Q: The target is a flavin reductase like domain-containing protein from a Planctomycetota bacterium.

Target sequence: MAGSTQPQDAFALLQTGRFLMTAEHDDAQAGVIVRSVQVCSEDPPLLCIAVRTGHPIEPIIRDARCFAVCRLDEGDKLALRKFSTDASMNGESPFDAIPIQKLRTGAPVLRRSSLVFDCEVVRHFDLEAESELYIGQVVACRVAPGAGVAHETV

Starting binder: NEFFKKFSTLNELEAYLEEAHEALFQLALRILGITDPEKRKALSNEMMSKFVEFLDRVEAEWNAEQ

Computed backbone of the complex, before any changes:
């Protein structure tokens, strides 16, 4: 068979890391691990993120009209473990035991994340595929971990 | 502080403390017999509040020694 490499096998080479996309509305919180975050505009500052269709975060983003994106590194083993399981079915929150803070939108961000983008939703596209697309305008960001105050830039 | 010397960065130290806190939280659930989601959330919030205060103090001490 010609063309032994399937496109899906090669997609991993485009990944830029691991990120946690989070949202909160009223008392409901959710997070989803995504493998890439794309800058699609610098002015205004826009990010593009694909989210698995039907993930529990989607109704929360819809109601909140905002979300955050936090970079995860290899030291974030607890976050990776908590957000890679379906703990929400048992009344558990994956945010239990993980310190968070909030910047401008109210979306929960990881206190330890070295790179955080806090976003208002601009667009949402149904792709009729396994994922849907969200465009967020960055309204606050943080480039170092901390207990701290929201930062616009470093 | 001899304990701080075990870690190259504050981020490593805080990651260690997060794992310890998760273990303590799970132990507390077992000891108190908590299975109700509302009681679980209440305990989580209480313990997290104190843990964050502790992390703030740890960060201050770490920075003072740098």
């Amino acid at each position: 068979m010609a063309g032994s490499t399937q496109p899906q096998d090669a997609f991993a080479l485009l990944q830029t890391g691991r990120f946690l996309m989070t949202a909160e509305h009223d008392d409901a919180q959710a997070g989803v691990i995504v493998r890439s975050v794309q800058v699609c505009s610098e002015d205004p500052p826009l990010l593009c993120i694909a989210v698995r269709t039907g993930h529990p975060i989607e109704p929360i983003i819809r109601d909140a009209r905002c979300f955050a994106v936090c970079r995860l590194d290899e030291g974030d083993k607890l976050a990776l473990r908590k957000f890679s399981t379906d703990a929400s079915m048992n009344g558990e929150s994956p945010f239990d035991a993980i310190p968070i803070q909030k910047l401008r939108t109210g979306a929960p961000v990881l206190r330890r994340s070295s790179l955080v983008f806090d976003c208002e939703v601009v667009r949402h596209f149904d792709l009729e595929a396994e994922s849907e697309l969200y465009i967020g305008q960055v309204v606050a960001c943080r480039v170092a971990p901390g207990a701290g105050v929201a930062h616009e830039t470093v | 502080n001899e304990f701080f010397k075990k870690f190259s960065t504050l981020n490593e130290l805080e990651a260690y403390l997060e794992e310890a806190h998760e273990a303590l939280f799970q132990l507390a659930l077992r000891i108190l017999g908590i299975t109700d989601p509302e009681k679980r959330k209440a305990l989580s919030n209480e313990m997290m509040s104190k843990f964050v205060e502790f992390l703030d103090r740890v960060e201050a001490e770490w920075n003072a020694e740098q």

A: All structures and changes in binding here are predicted, not measured.

Q: With lysine in place of Glu19 and isoleucine in place of Leu55, would the binder do better or worse?

A: Far worse, by prediction. Glu19 forms a salt bridge with the target's Arg81, while Leu55 rests against its Pro99 and Arg111. The mutant has no reliable pose. Lysine may repel Arg81, but either mutation could be responsible.

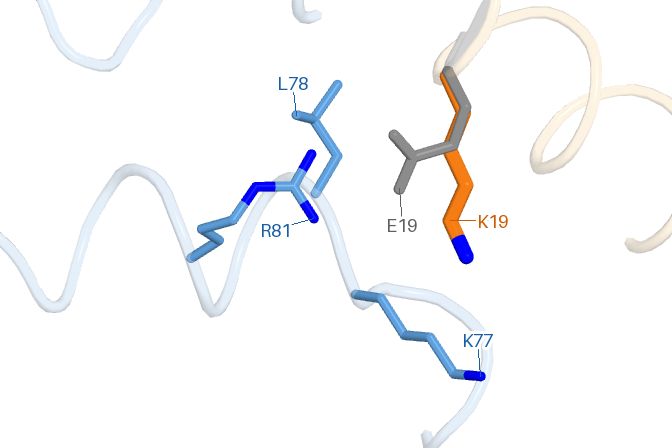
Lysine in place of Glu19, overlaid on the earlier pose near the target's Lys77, Leu78 and Arg81, with the old side chain gray, the new orange and target residues blue. Dashes in these pictures mark polar contacts in a single prediction; some don't hold up in repeat predictions, and the text doesn't count them.

Q: Consider phenylalanine in place of Glu18 and glutamine in place of Glu22. Do they raise, lower or preserve binding?

A: They lower predicted binding sharply, leaving the pose uncertain. These glutamates pair with the target's Arg112 and Lys82, respectively, and neutral replacements cannot form those salt bridges.

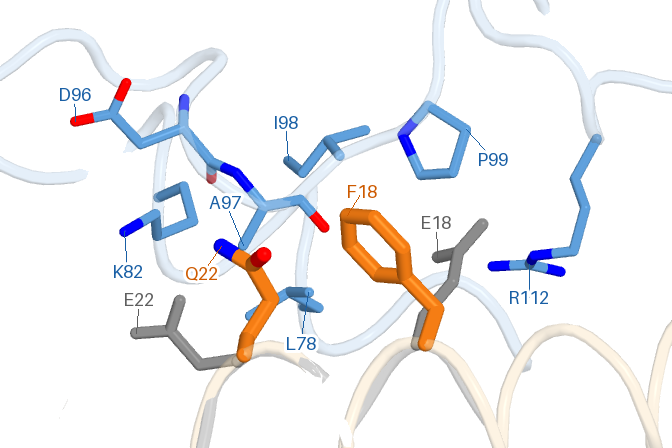
Phenylalanine in place of Glu18 and glutamine in place of Glu22, overlaid on the earlier pose near the target's Lys82, Pro99 and Arg112.

Q: Are tyrosine in place of Asn11 and tryptophan in place of Ser44 bad news?

A: Yes, predicted binding suffers badly. The small originals hydrogen-bond to the target's Arg112 and Asp96, respectively. Bulky rings may not fit, though no dependable pose emerges to show it.

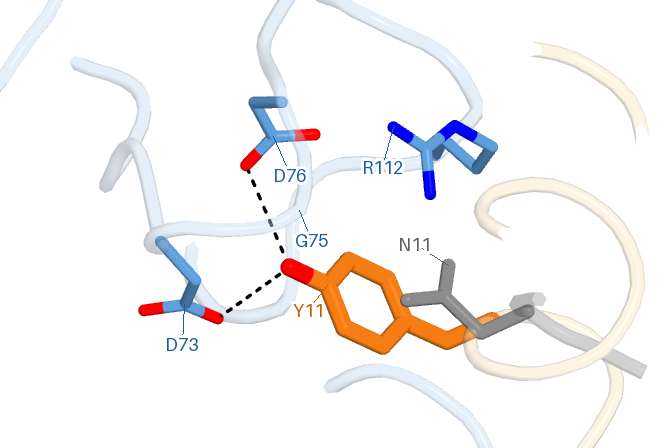
Tyrosine in place of Asn11, with the target's Asp73, Gly75, Asp76 and Arg112.

Q: Does alanine in place of Glu18 leave binding unchanged?

A: No, computed binding falls steeply, and the binder cannot be placed with confidence. This lone mutation suggests that Glu18's salt bridge to the target's Arg112, its packing against Pro99, or both are central.

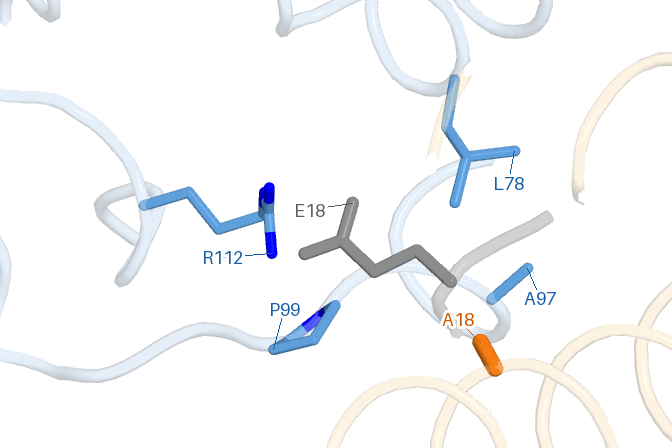
Alanine in place of Glu18, with the target's Leu78, Pro99 and Arg112.

Q: Would isoleucine in place of Glu22 tighten or loosen the grip?

A: Loosen it greatly, with no trustworthy pose predicted. Glu22 lies against the target's Leu78 and Ala97 while pairing with Lys82. A branched hydrocarbon apparently cannot replace that mix of packing and charge.

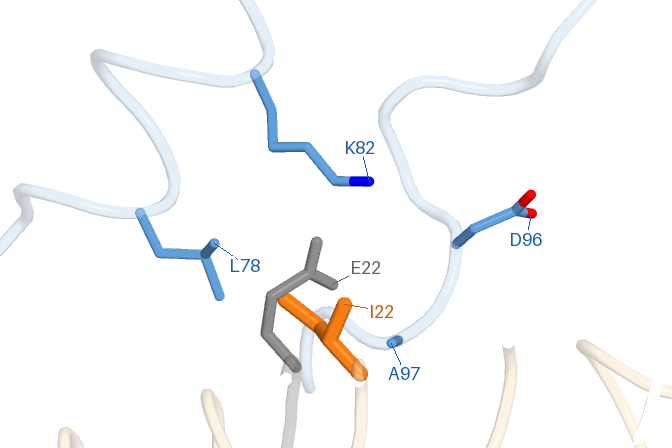
Isoleucine in place of Glu22, with the target's Leu78, Lys82 and Ala97.

Q: Claim: lysine in place of Asn45 makes a better binder. Agree or disagree?

A: Agree, it is predicted to bind far better and becomes the working design. Neither side chain touches the target steadily. The binder's Lys41 gains a salt bridge to the target's Asp96 as Arg40 loses its own, and contacts at the binder's Glu22 and Ser44 also change. The effect seems indirect, and these shifts hardly explain its size.

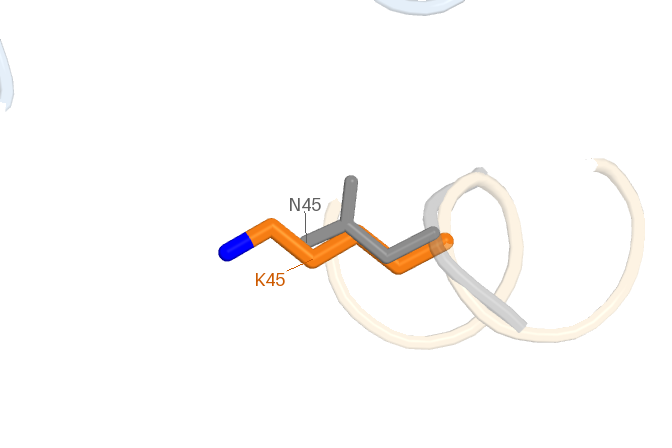
Lysine in place of Asn45, with no target residue close enough to draw.

Q: Would arginine in place of Glu18 and valine in place of Leu55 bind better or worse than the working design?

A: Far worse, by prediction, with no settled pose. Arginine presumably repels the target's Arg112, formerly Glu18's partner, and the shorter valine may lose Leu55's packing on Pro99 and Arg111.

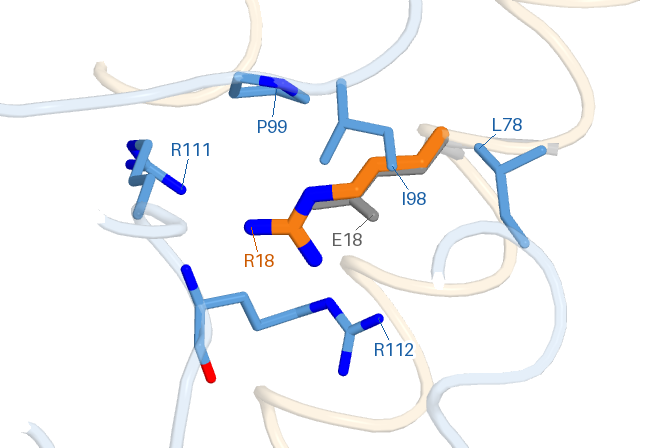
Arginine in place of Glu18, overlaid on the earlier pose near the target's Pro99, Arg111 and Arg112.

Q: Consider leucine in place of Glu22 and lysine in place of Ser44. Does binding rise, fall or hold?

A: Predicted binding falls a long way. Leucine touches the target's Ala97 but gives up Leu78 and the Lys82 salt bridge. Lysine trades serine's hydrogen bond to the backbone of the target's Asp96 for a salt bridge with that residue, but the binder's Lys41 loses its own. One bridge thus seems merely to displace another.

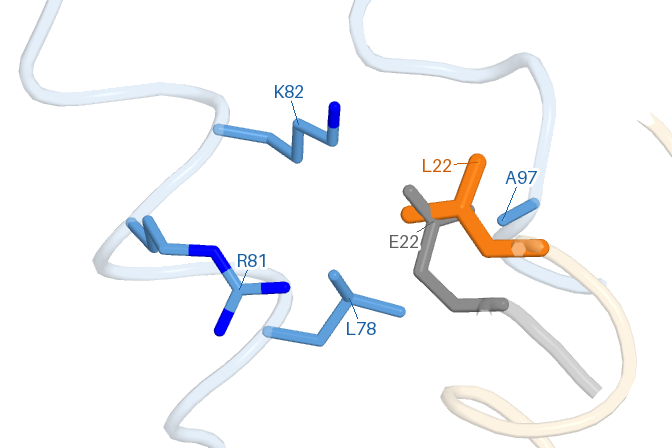
Leucine in place of Glu22, with the target's Leu78, Lys82 and Ala97.

Q: Is glutamine in place of Ala15 bad news?

A: Yes, modelled binding suffers. Alanine only grazes the target's Gly75 and Arg112, whereas glutamine packs against both. The added contact does not explain the loss, though the spot may favor a small residue.

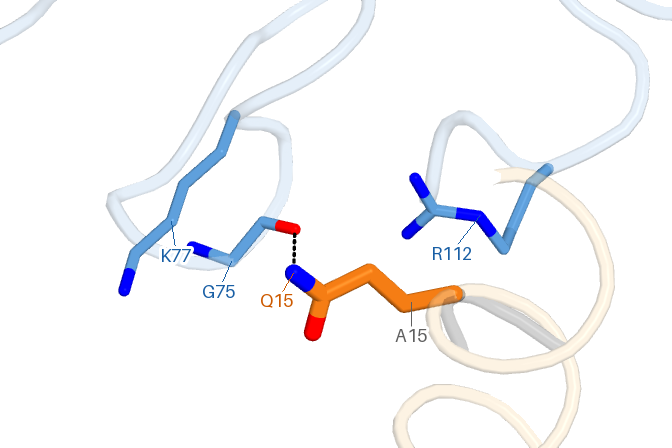
Glutamine in place of Ala15, with the target's Gly75, Lys77 and Arg112.

Q: Do alanine in place of Leu27 and alanine in place of Ser44 leave binding unchanged?

A: No, predicted binding goes up, and both join the working design. Position 27 has no lasting target contact either way. Ala44 gives up the backbone hydrogen bond and just brushes the target's Asp96. That bond looks dispensable, but the contacts leave the gain unexplained.

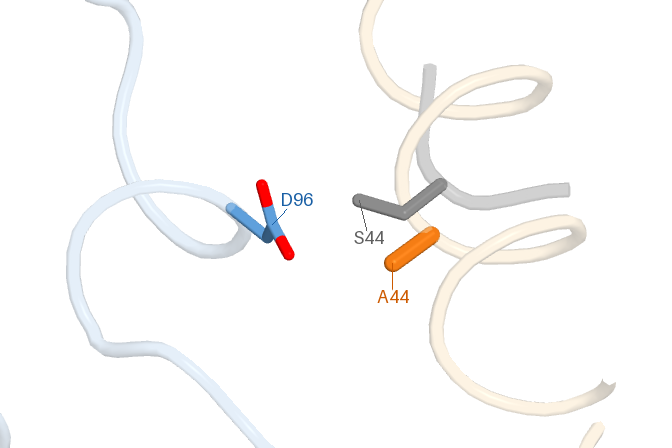
Alanine in place of Ser44, with the target's Asp96.

Q: Would lysine in place of Arg40 and histidine in place of Lys41 tighten or loosen the grip?

A: Tighten it, by prediction, so both are carried forward. Arg40 only packs against the target's Glu92; lysine adds a salt bridge there and a hydrogen bond to the backbone of Asn90. Histidine exchanges the salt bridge with the target's Asp96 for a hydrogen bond and packing, and the binder's Pro37 meets the target's Gly91. Together they seem to fit this acidic stretch more closely.

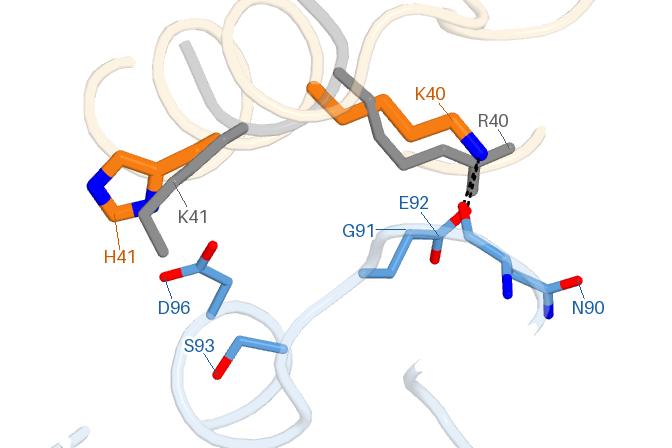
Lysine in place of Arg40 and histidine in place of Lys41, with the target's Asn90, Glu92 and Asp96.

Q: Claim: tryptophan in place of Glu18 with glutamine in place of Val52 beats the working design. Agree?

A: Disagree; it is predicted to bind worse. Tryptophan spreads across the target's Leu78, Ile98, Pro99, Arg111 and Arg112. Glutamine hydrogen-bonds to the target's Arg111 and Ile100 backbone, where valine made little contact. These gains apparently fail to repay the lost Arg112 salt bridge.

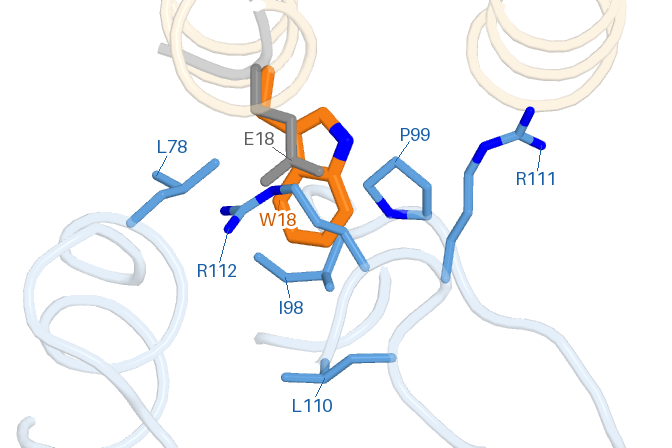
Tryptophan in place of Glu18, with the target's Leu78, Pro99 and Arg112.

Q: Would leucine in place of Ala44 and phenylalanine in place of Leu55 bind better or worse?

A: Far worse, by prediction. They still touch the target's Asp96 and Arg111, respectively, but the binder shifts. Its Glu14 loses a salt bridge to the target's Arg111, and its Asn11 and Glu19 lose packing. Extra bulk at either site may push it out of position.

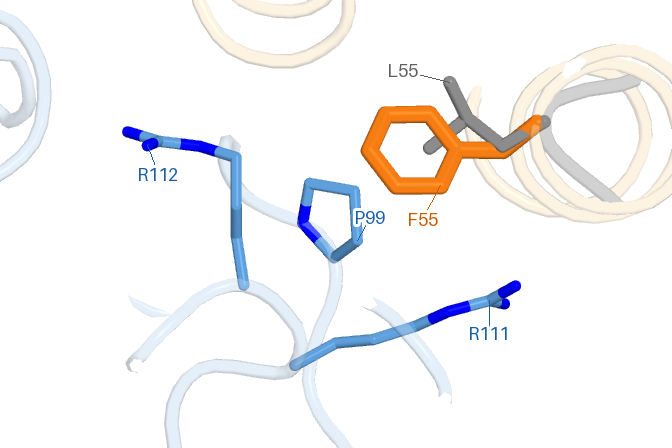
Phenylalanine in place of Leu55, with the target's Pro99, Arg111 and Arg112.

Q: Consider histidine in place of Leu29. Does it raise, lower or preserve binding?

A: It lowers computed binding. Both side chains scarcely reach the target's Glu92. Yet the binder's Lys40 loses its hydrogen bond to the target's Asn90, and the binder's His41 and Glu19 lose packing, so leucine may support the interface indirectly.

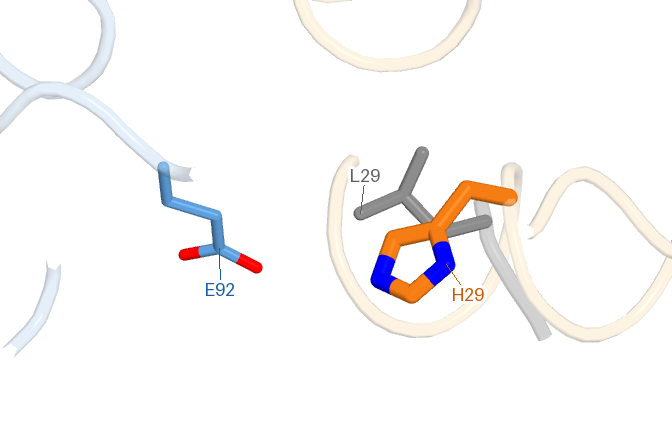
Histidine in place of Leu29, with the target's Glu92.

Q: Are lysine in place of Ala15 and aspartate in place of Glu22 bad news?

A: Yes, predicted binding suffers. Lysine gains a salt bridge to the target's Asp76, and aspartate pairs with its Arg81 as well as Lys82. However, the target's Arg112 leaves the binder's Glu18 for Glu14, which may cost more than the new bridges bring.

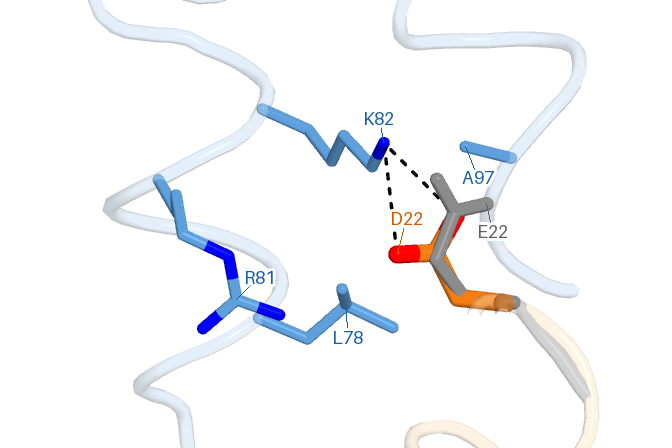
Aspartate in place of Glu22, with the target's Leu78, Arg81 and Lys82.

Q: Do histidine in place of Leu29 and arginine in place of Lys40 leave binding unchanged?

A: No, predicted binding drops heavily and no convincing pose remains. Histidine alone costs less, so giving up lysine's hold on the target's Asn90 and Glu92 probably adds harm here, although earlier designs tolerate arginine.

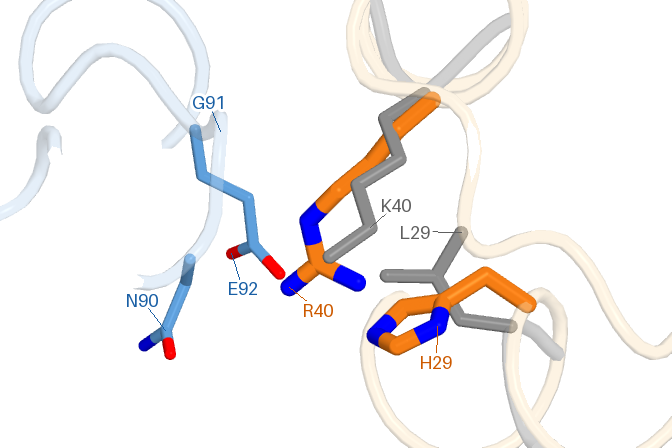
Histidine in place of Leu29 and arginine in place of Lys40, overlaid on the earlier pose near the target's Asn90, Gly91 and Glu92.

Q: Which design is best overall?

A: The working design carrying Ala27, Lys40, His41, Ala44 and Lys45. It is predicted to bind far better than the start, with a confidently modelled interface.

Final binder: NEFFKKFSTLNELEAYLEEAHEALFQAALRILGITDPEKKHALAKEMMSKFVEFLDRVEAEWNAEQ

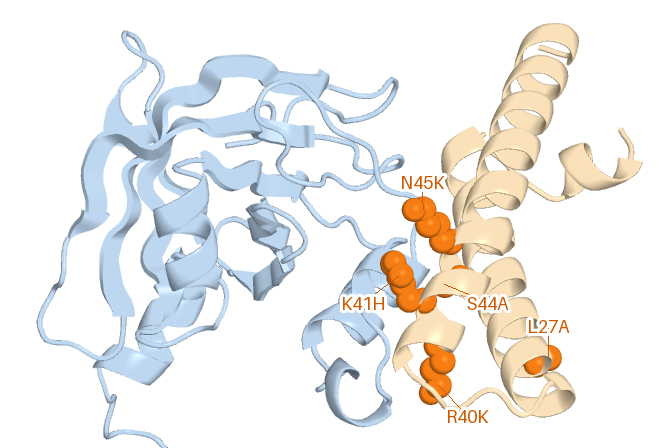
The final complex, with the target pale blue, the binder pale orange and the mutated side chains as orange spheres.

Q: What does this target want from a binder?

A: The predictions favor acidic residues facing its basic ones: binder Glu18 against Arg112, Glu22 against Lys82, Glu19 against Arg81, and Glu14, Asp56 and Glu59 around Arg111. The evidence is strongest for Glu18 and Glu22. Between the charged patches, the binder's Met48 and Phe51 provide hydrophobic cover for the target's Pro99, though neither is varied.

Facing the target's Glu92 and Asp96, the predictions favor binder Lys40 and His41 together, with Lys45 nearby. They also favor small residues at binder positions 15 and 44 and leucine at 29 and 55, though changes at 44 and 55 never come alone. They disfavor removing or reversing the key negative charges, and adding bulk merely to gain contact.